The target is a glycosyltransferase from Planctomycetota, or possibly one domain of it. The binding site spans helices, strands and loops, with a hydrophobic patch bordered by charged and polar side chains.

Target sequence: MNTEMSTHGHNCVLLFARSPTRGQVKTRLAAEIGEESAAGLYKCFVEDSVSLIESLDAERKVCYHPAEAKSEFSGWLGEQHRYAPQQGDNLGERLKNAFSDAFGKGFAKVAAIGSDSPDLPVEFLQQAFGELASHDTVIGPSSDGGYYLIGFSRSSFLPDAFDNIAWGSDAVFEQTVCMLRQHGLTVRLLPLWHDIDTAADLKSLLLRTKNTPFEKSKTYLCLKSDGLWSALNV

Starting nanobody: QVQLQESGGGLVQAGGSLRLSCKASGITVRDSIMTWYRQAPGKERELVALITYSGFAVTVDSVKGRFTISRDNVQNTVYLEMNNLKPEDTAVYYCNAYDKRTTLEYWGQGTQVTVSS

Predicted complex (target, then binder):
Amino acid sequence: MNTEMSTHGHNCVLLFARSPTRGQVKTRLAAEIGEESAAGLYKCFVEDSVSLIESLDAERKVCYHPAEAKSEFSGWLGEQHRYAPQQGDNLGERLKNAFSDAFGKGFAKVAAIGSDSPDLPVEFLQQAFGELASHDTVIGPSSDGGYYLIGFSRSSFLPDAFDNIAWGSDAVFEQTVCMLRQHGLTVRLLPLWHDIDTAADLKSLLLRTKNTPFEKSKTYLCLKSDGLWSALNV
Amino acid sequence: QVQLQESGGGLVQAGGSLRLSCKASGITVRDSIMTWYRQAPGKERELVALITYSGFAVTVDSVKGRFTISRDNVQNTVYLEMNNLKPEDTAVYYCNAYDKRTTLEYWGQGTQVTVSS
Repeated sequence: MNTEMSTHGHNCVLLFARSPTRGQVKTRLAAEIGEESAAGLYKCFVEDSVSLIESLDAERKVCYHPAEAKSEFSGWLGEQHRYAPQQGDNLGERLKNAFSDAFGKGFAKVAAIGSDSPDLPVEFLQQAFGELASHDTVIGPSSDGGYYLIGFSRSSFLPDAFDNIAWGSDAVFEQTVCMLRQHGLTVRLLPLWHDIDTAADLKSLLLRTKNTPFEKSKTYLCLKSDGLWSALNV
Repeated sequence: QVQLQESGGGLVQAGGSLRLSCKASGITVRDSIMTWYRQAPGKERELVALITYSGFAVTVDSVKGRFTISRDNVQNTVYLEMNNLKPEDTAVYYCNAYDKRTTLEYWGQGTQVTVSS
């Protein structure tokens, strides 16, 4: 029996991540804390996101960017994960292609997450796959006006959900929900959550994760050990 | 001090209507994502409706067509209009605000809605 066939009908989570290159990641944060510190912190975000999806009872794929970075990602995050390059000229095309590939491999439910919410509760991912048993789509709204999670069942996958989206704007969630509902798809909403894009977001992260297991995360330890703590005036 | 004060809950017969209010102080609802959650006994808290910074309002499918979220920027208040209520709508309803300026989340105390058959 083919090993790929053993995953048929199972859940798949897609983690979208970028190579943590100075000046190319977390640029708003970098303007406040420096490019080296922002890139190092983003690296911790990705590591914590990988730990999150490792704890999930689902197949996982790290969707990395740029396309030539496979060796970097597998050396960094481990050889045990599935890796695929993000393909497409924009985020919408990259999402569309990643979902299409996962469904083409026979997964029944697929959810994509970014790497900007290091404290995302695993319960939200579990809820997403649970909801896809009885709903066409699931979306997790982000406080910046985007989403931290979008998921589809195979029978309901709508590639058009990623077309004509003003990526990087506060209209992303609205435009996406409108498209899904225009096509008659049911939409389950997860709780509002928060991407970390600025120093203010980092302060809020520290406040909301005080006295929680997140204090053992790579992100928390990075903030503490790199002197970023004092730079945030906390 | 930021406070969210919910009101308008109570006991209502199935098929009836209620209007929940959430009056905010210390933050501005126009600059916040405002969300209604509910929690039935023994169940997880679930999102019911949200309204974004631009005023885009969305409700979950289970209450679509029956519930409407709106806001009044002058009175600094968010509403949940609840029509054609069903016993399964029985829950404590919570107002939540994510304030863009503070980047913090705030919760109200909750208001009980009980729908009798």

Numbering runs sequentially along each chain rather than by an antibody scheme. All structures and effects on binding are computed predictions, plausible but unmeasured.

## Round 1: L104->V

Binder L104, in CDR3, rests against target S204. Shortening it to valine is predicted to weaken binding greatly. Valine hardly reaches S204, which suggests that this position needs a longer side chain.

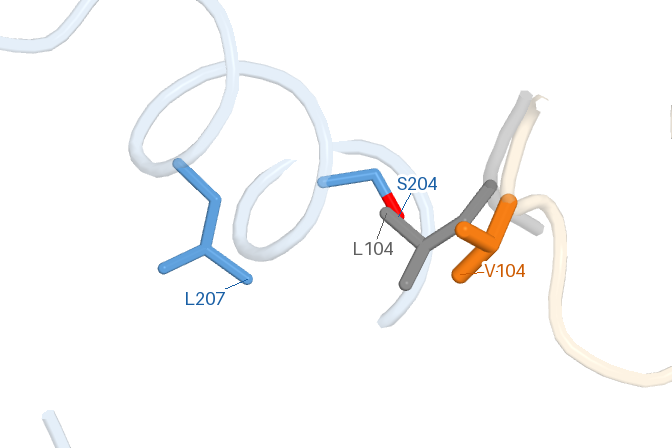
L104->V near target S204 and L207, with the old side chain gray, the new one orange and target residues blue. In every panel, a dashed line is a polar contact in that particular model; the text follows the consensus of the predictions, so the two can differ.

## Round 2: S54->R, F56->L, Y98->L

In CDR2, S54 hydrogen-bonds to target E174, and F56 covers target F173, E174, V177 and C178. Y98 in CDR3 lies against target S143 and H194.

Predicted binding is essentially unchanged, and the starting design remains the running best. The nanobody docks differently, however: R54 forms salt bridges with target D170 and E174, L56 makes little contact, and L98 moves to target R181, V187 and L189. New contacts may offset the lost ones.

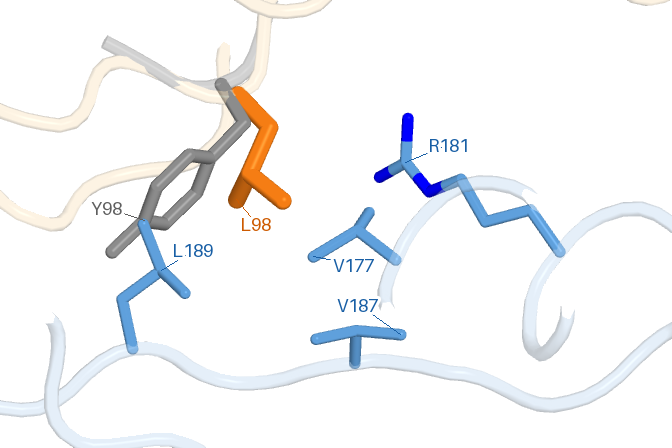
Y98->L near target R181, V187 and L189, with the old binder laid onto the new pose.

## Round 3: T52->A, K100->R, T103->R

Binder T52 in CDR2 grazes target F173. In CDR3, K100 has no steady partner, while T103 hydrogen-bonds to target S204 and the backbone of A200.

The trio is predicted to strengthen binding and becomes the running best. A52 makes no lasting contact, but R100 pairs with target D170. R103 pairs with target D201 and keeps a backbone hydrogen bond to S204, although it nears the positive target R28. The two salt bridges probably help, but no substitution is isolated here.

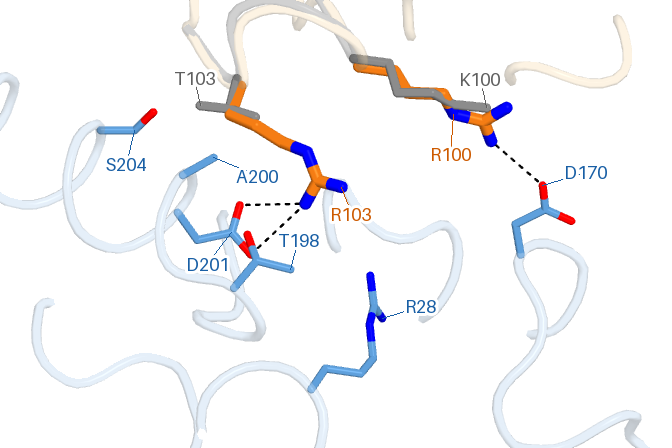
T103->R and K100->R with target R28, D170, D201 and S204.

## Round 4: R103->E

This substitution reverses the charge of the binder residue paired with target D201. It is computed to be highly unfavorable. E103 finds a hydrogen bond to target T198 but sits near D201, which likely repels it, and neighboring L104 loses contact with target S204.

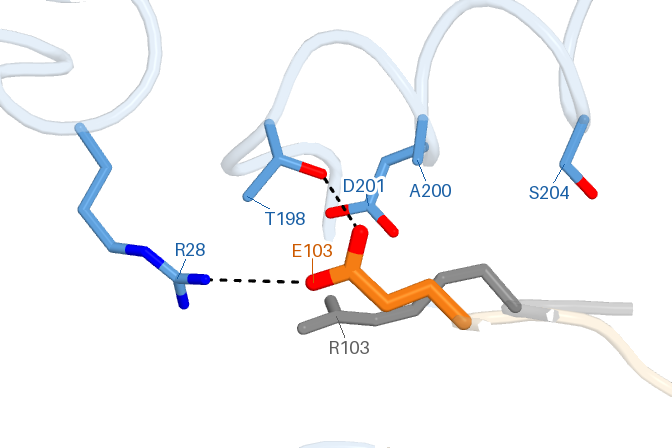
R103->E beside target T198, A200 and D201.

## Round 5: T28->S, R101->E, R103->K

Binder T28 (CDR1) and R101 (CDR3) have no steady contacts, whereas R103 engages target A200, D201 and S204. The set is computed to be neutral and is not kept. S28 and E101 remain unengaged, and K103 preserves all three contacts, so either long, positive side chain appears to serve.

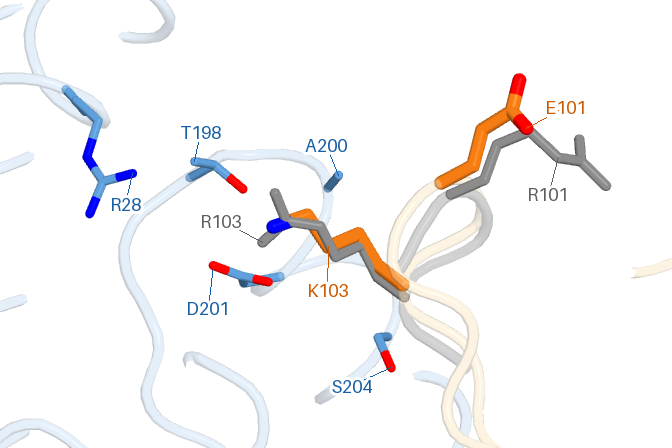
R103->K and R101->E with target A200, D201 and S204.

## Round 6: R100->E

Binder R100 forms a salt bridge with target D170. Glutamate here is predicted to impair binding severely, and no reliable pose emerges. Repulsion between the two carboxylates is a plausible cause.

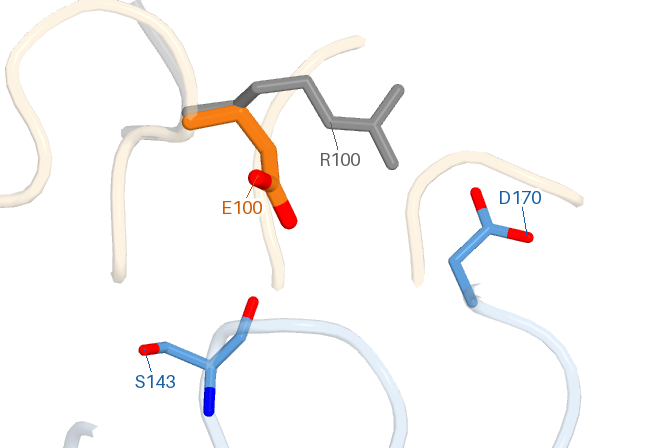
R100->E laid onto the earlier pose, near target S143 and D170.

## Round 7: Y98->I, R103->Q

Binder Y98 touches target S143 and H194, and R103 pairs with target D201. Replacing both is predicted to weaken binding sharply. The pose changes, placing I98 on target F173 and L189, and Q103 on target P141, F173 and L192. Losing the ring, the charge or both may release CDR3 from its former place.

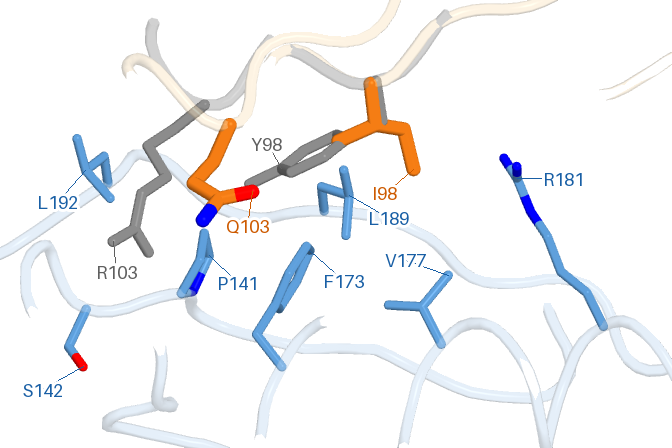
R103->Q and Y98->I near target F173, L189 and L192, with the old binder laid onto the new pose.

## Round 8: R103->G

Glycine removes the binder side chain that reaches target A200 and D201. The computed effect is very unfavorable, with no dependable docking. Beyond deleting a salt bridge, glycine may make CDR3 too flexible.

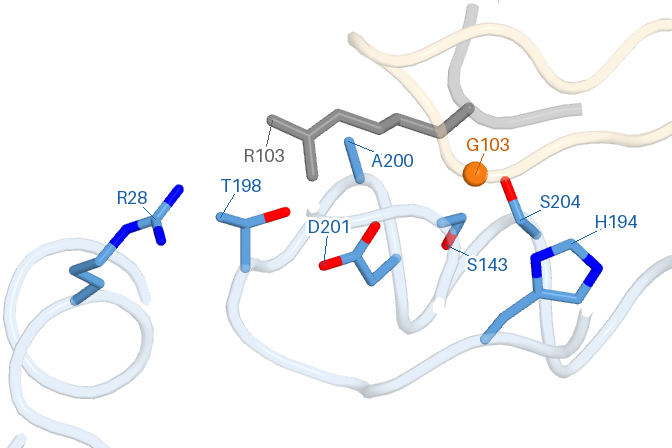
R103->G laid onto the earlier pose, near target A200, D201 and S204.

## Round 9: R103->H

Histidine now replaces the binder arginine facing target D201. Binding is predicted to weaken greatly, and the pose is uncertain. Shorter and mostly uncharged at neutral pH, histidine probably cannot stand in for arginine as lysine does.

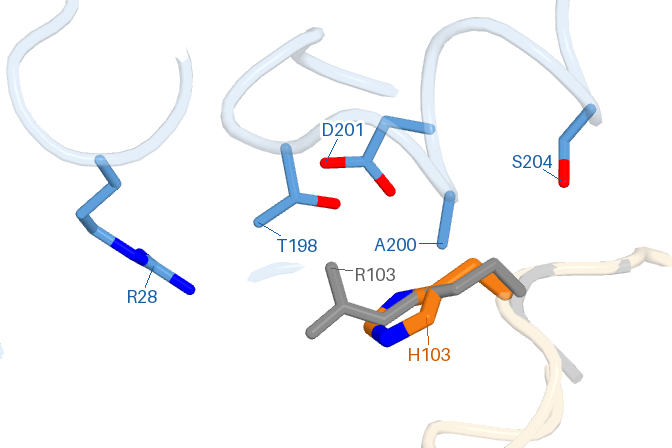
R103->H laid onto the earlier pose, near target A200 and D201.

## Round 10: I33->L, Y53->F, R103->Y

I33 in CDR1 sits against target S143 and L192, Y53 in CDR2 hydrogen-bonds to the S143 backbone, and R103 pairs with target D201. Together the substitutions are predicted to impair binding heavily, leaving no trustworthy pose. A reshaped aliphatic side chain, a missing hydroxyl and a missing charge could each contribute.

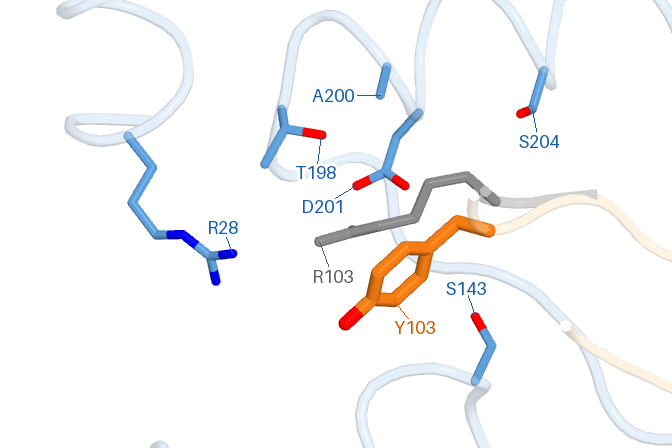
R103->Y laid onto the earlier pose, near target A200, D201 and S204.

## Round 11: F56->T, E105->I

Binder F56 lies along the target helix at E174, V177 and C178, while E105 in CDR3 touches target H194. This pair is computed to be strongly unfavorable.

I105 still meets H194. T56 hydrogen-bonds to E174 but abandons V177 and C178, and binder V58 loses target L189. Reduced hydrophobic coverage is the likely cost, though the two substitutions are not separated.

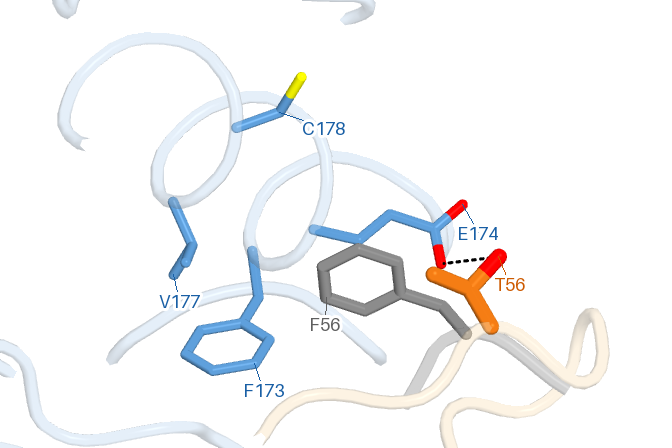
F56->T with target F173, E174, V177 and C178.

## Round 12: V58->T, R103->G

V58 in CDR2 contacts target F173 and L189, and R103 bridges to target D201. The pair is predicted to weaken binding drastically, and no clear pose is found. Since R103->G does the same alone, this says little about T58.

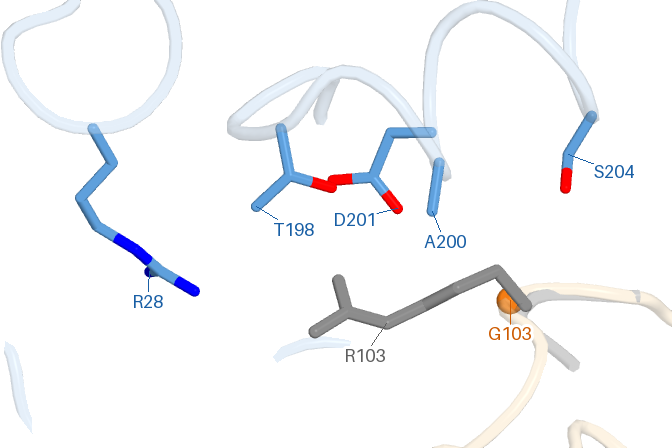
R103->G laid onto the earlier pose, beside target A200 and D201.

## Round 13: F56->W, V58->T, T102->S

Binder F56 covers target E174, V177 and C178, V58 meets target F173 and L189, and T102 in CDR3 brushes target S204. The combination is predicted to impair binding greatly.

W56 contacts F173, E174 and V177, and S102 only skims target A200. T58 trades L189 for a hydrogen bond to target R181, possibly a poor exchange on a hydrophobic patch.

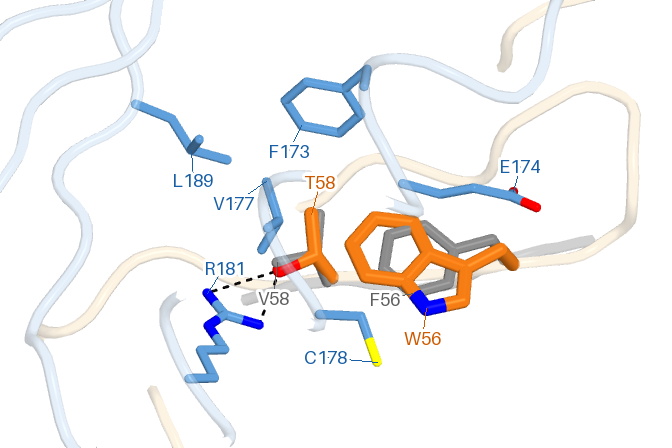
F56->W and V58->T with target F173, V177, R181 and L189.

## Round 14: F56->W

Only binder F56, resting on target E174, V177 and C178, changes here. Tryptophan is predicted to improve binding and joins the running best.

Its larger ring keeps those contacts and adds target F173, probably burying more of the helix. Binder V58 gives up F173, while framework L47 gains target L190. The loss in round 13 therefore points to V58->T, T102->S or both, at least alongside W56.

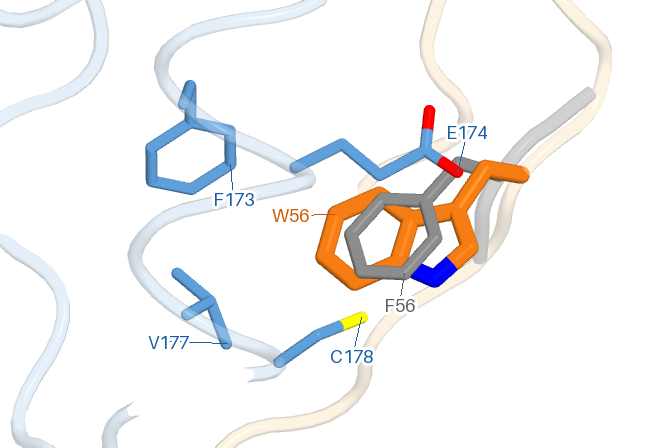
F56->W against target F173, E174, V177 and C178.

## Round 15: L104->F, E105->M

Binder L104 touches target S204, and E105 touches target H194. The double substitution is computed to be favorable and is carried forward.

Both contacts persist, while F104 extends to target L207 and M105 to target L192. Framework L47 loses target L190 and P191, but the added nonpolar packing apparently outweighs this. Either substitution, or both, could supply the gain.

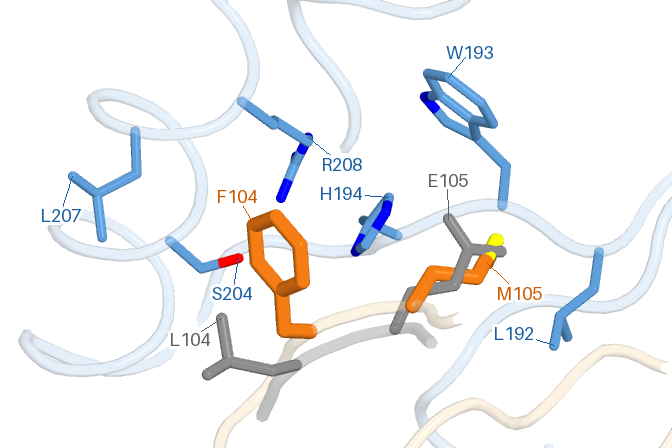
E105->M and L104->F with target L192, H194, S204 and L207.

## Round 16: Y53->W, R103->I

Binder Y53 hydrogen-bonds to the backbone of target S143, and R103 pairs with target D201. These substitutions are predicted to weaken binding substantially.

W53 makes only glancing contact. I103 rests on target A200 and S204 but cannot form a salt bridge. Binder R100 also loses its bridge to target D170, and binder L50 leaves target P141. The combined loss of polar links likely explains the result.

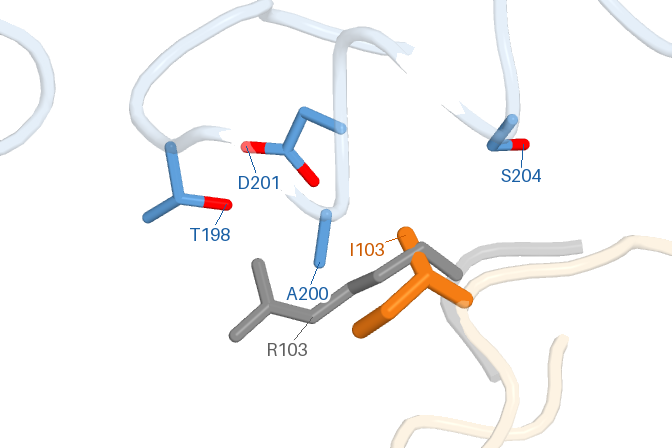
R103->I near target A200, D201 and S204.

## Round 17: Y98->R

Binder Y98 lies against target S143 and H194. Arginine is computed to be very unfavorable, and no convincing pose remains to show why. Every variant replacing Y98 shifts or loses the pose, which suggests that its ring helps seat CDR3.

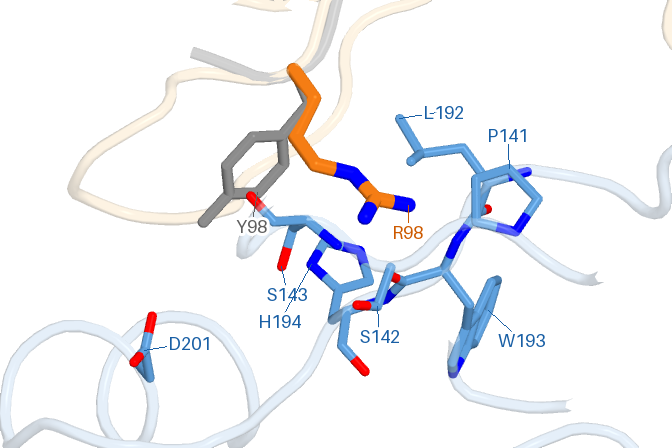
Y98->R laid onto the earlier pose, near target S143, L192 and H194.

## The resulting design

The best design overall comes from round 15 and carries T52->A, F56->W, K100->R, T103->R, L104->F and E105->M. It is predicted to bind far better than the start, with a confidently modelled interface.

Final sequence: QVQLQESGGGLVQAGGSLRLSCKASGITVRDSIMTWYRQAPGKERELVALIAYSGWAVTVDSVKGRFTISRDNVQNTVYLEMNNLKPEDTAVYYCNAYDRRTRFMYWGQGTQVTVSS

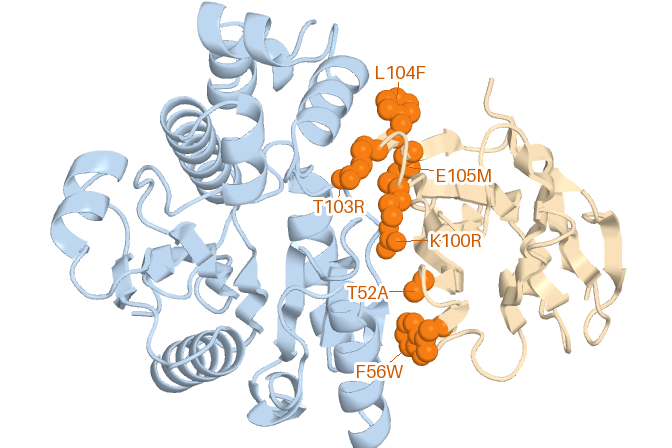
The final complex, with the target pale blue, the binder pale orange and side chains that differ from the start as orange spheres.

## What this target wants

The predictions favor broad nonpolar coverage. Tryptophan at binder position 56 covers the target helix from F173 to C178, while F104 and M105 together reach target L207 and L192. Around this packing, they favor arginine at 100 facing target D170, arginine or lysine at 103 facing target D201, and tyrosine at 98 against target S143 and H194.

The framework also carries part of the modelled interface, though it is never varied. Binder Y37 meets target P191 and L192, L47 and V60 cover target L189, and E46 and D61 pair with target R188 and R181, respectively.

The predictions argue against glutamate at binder position 100 or 103, glycine or histidine at 103, valine at 104 and arginine at 98. Less firmly, because the evidence comes from combined substitutions, they favor keeping I33 and Y53 and avoiding a small polar side chain at 56 or 58.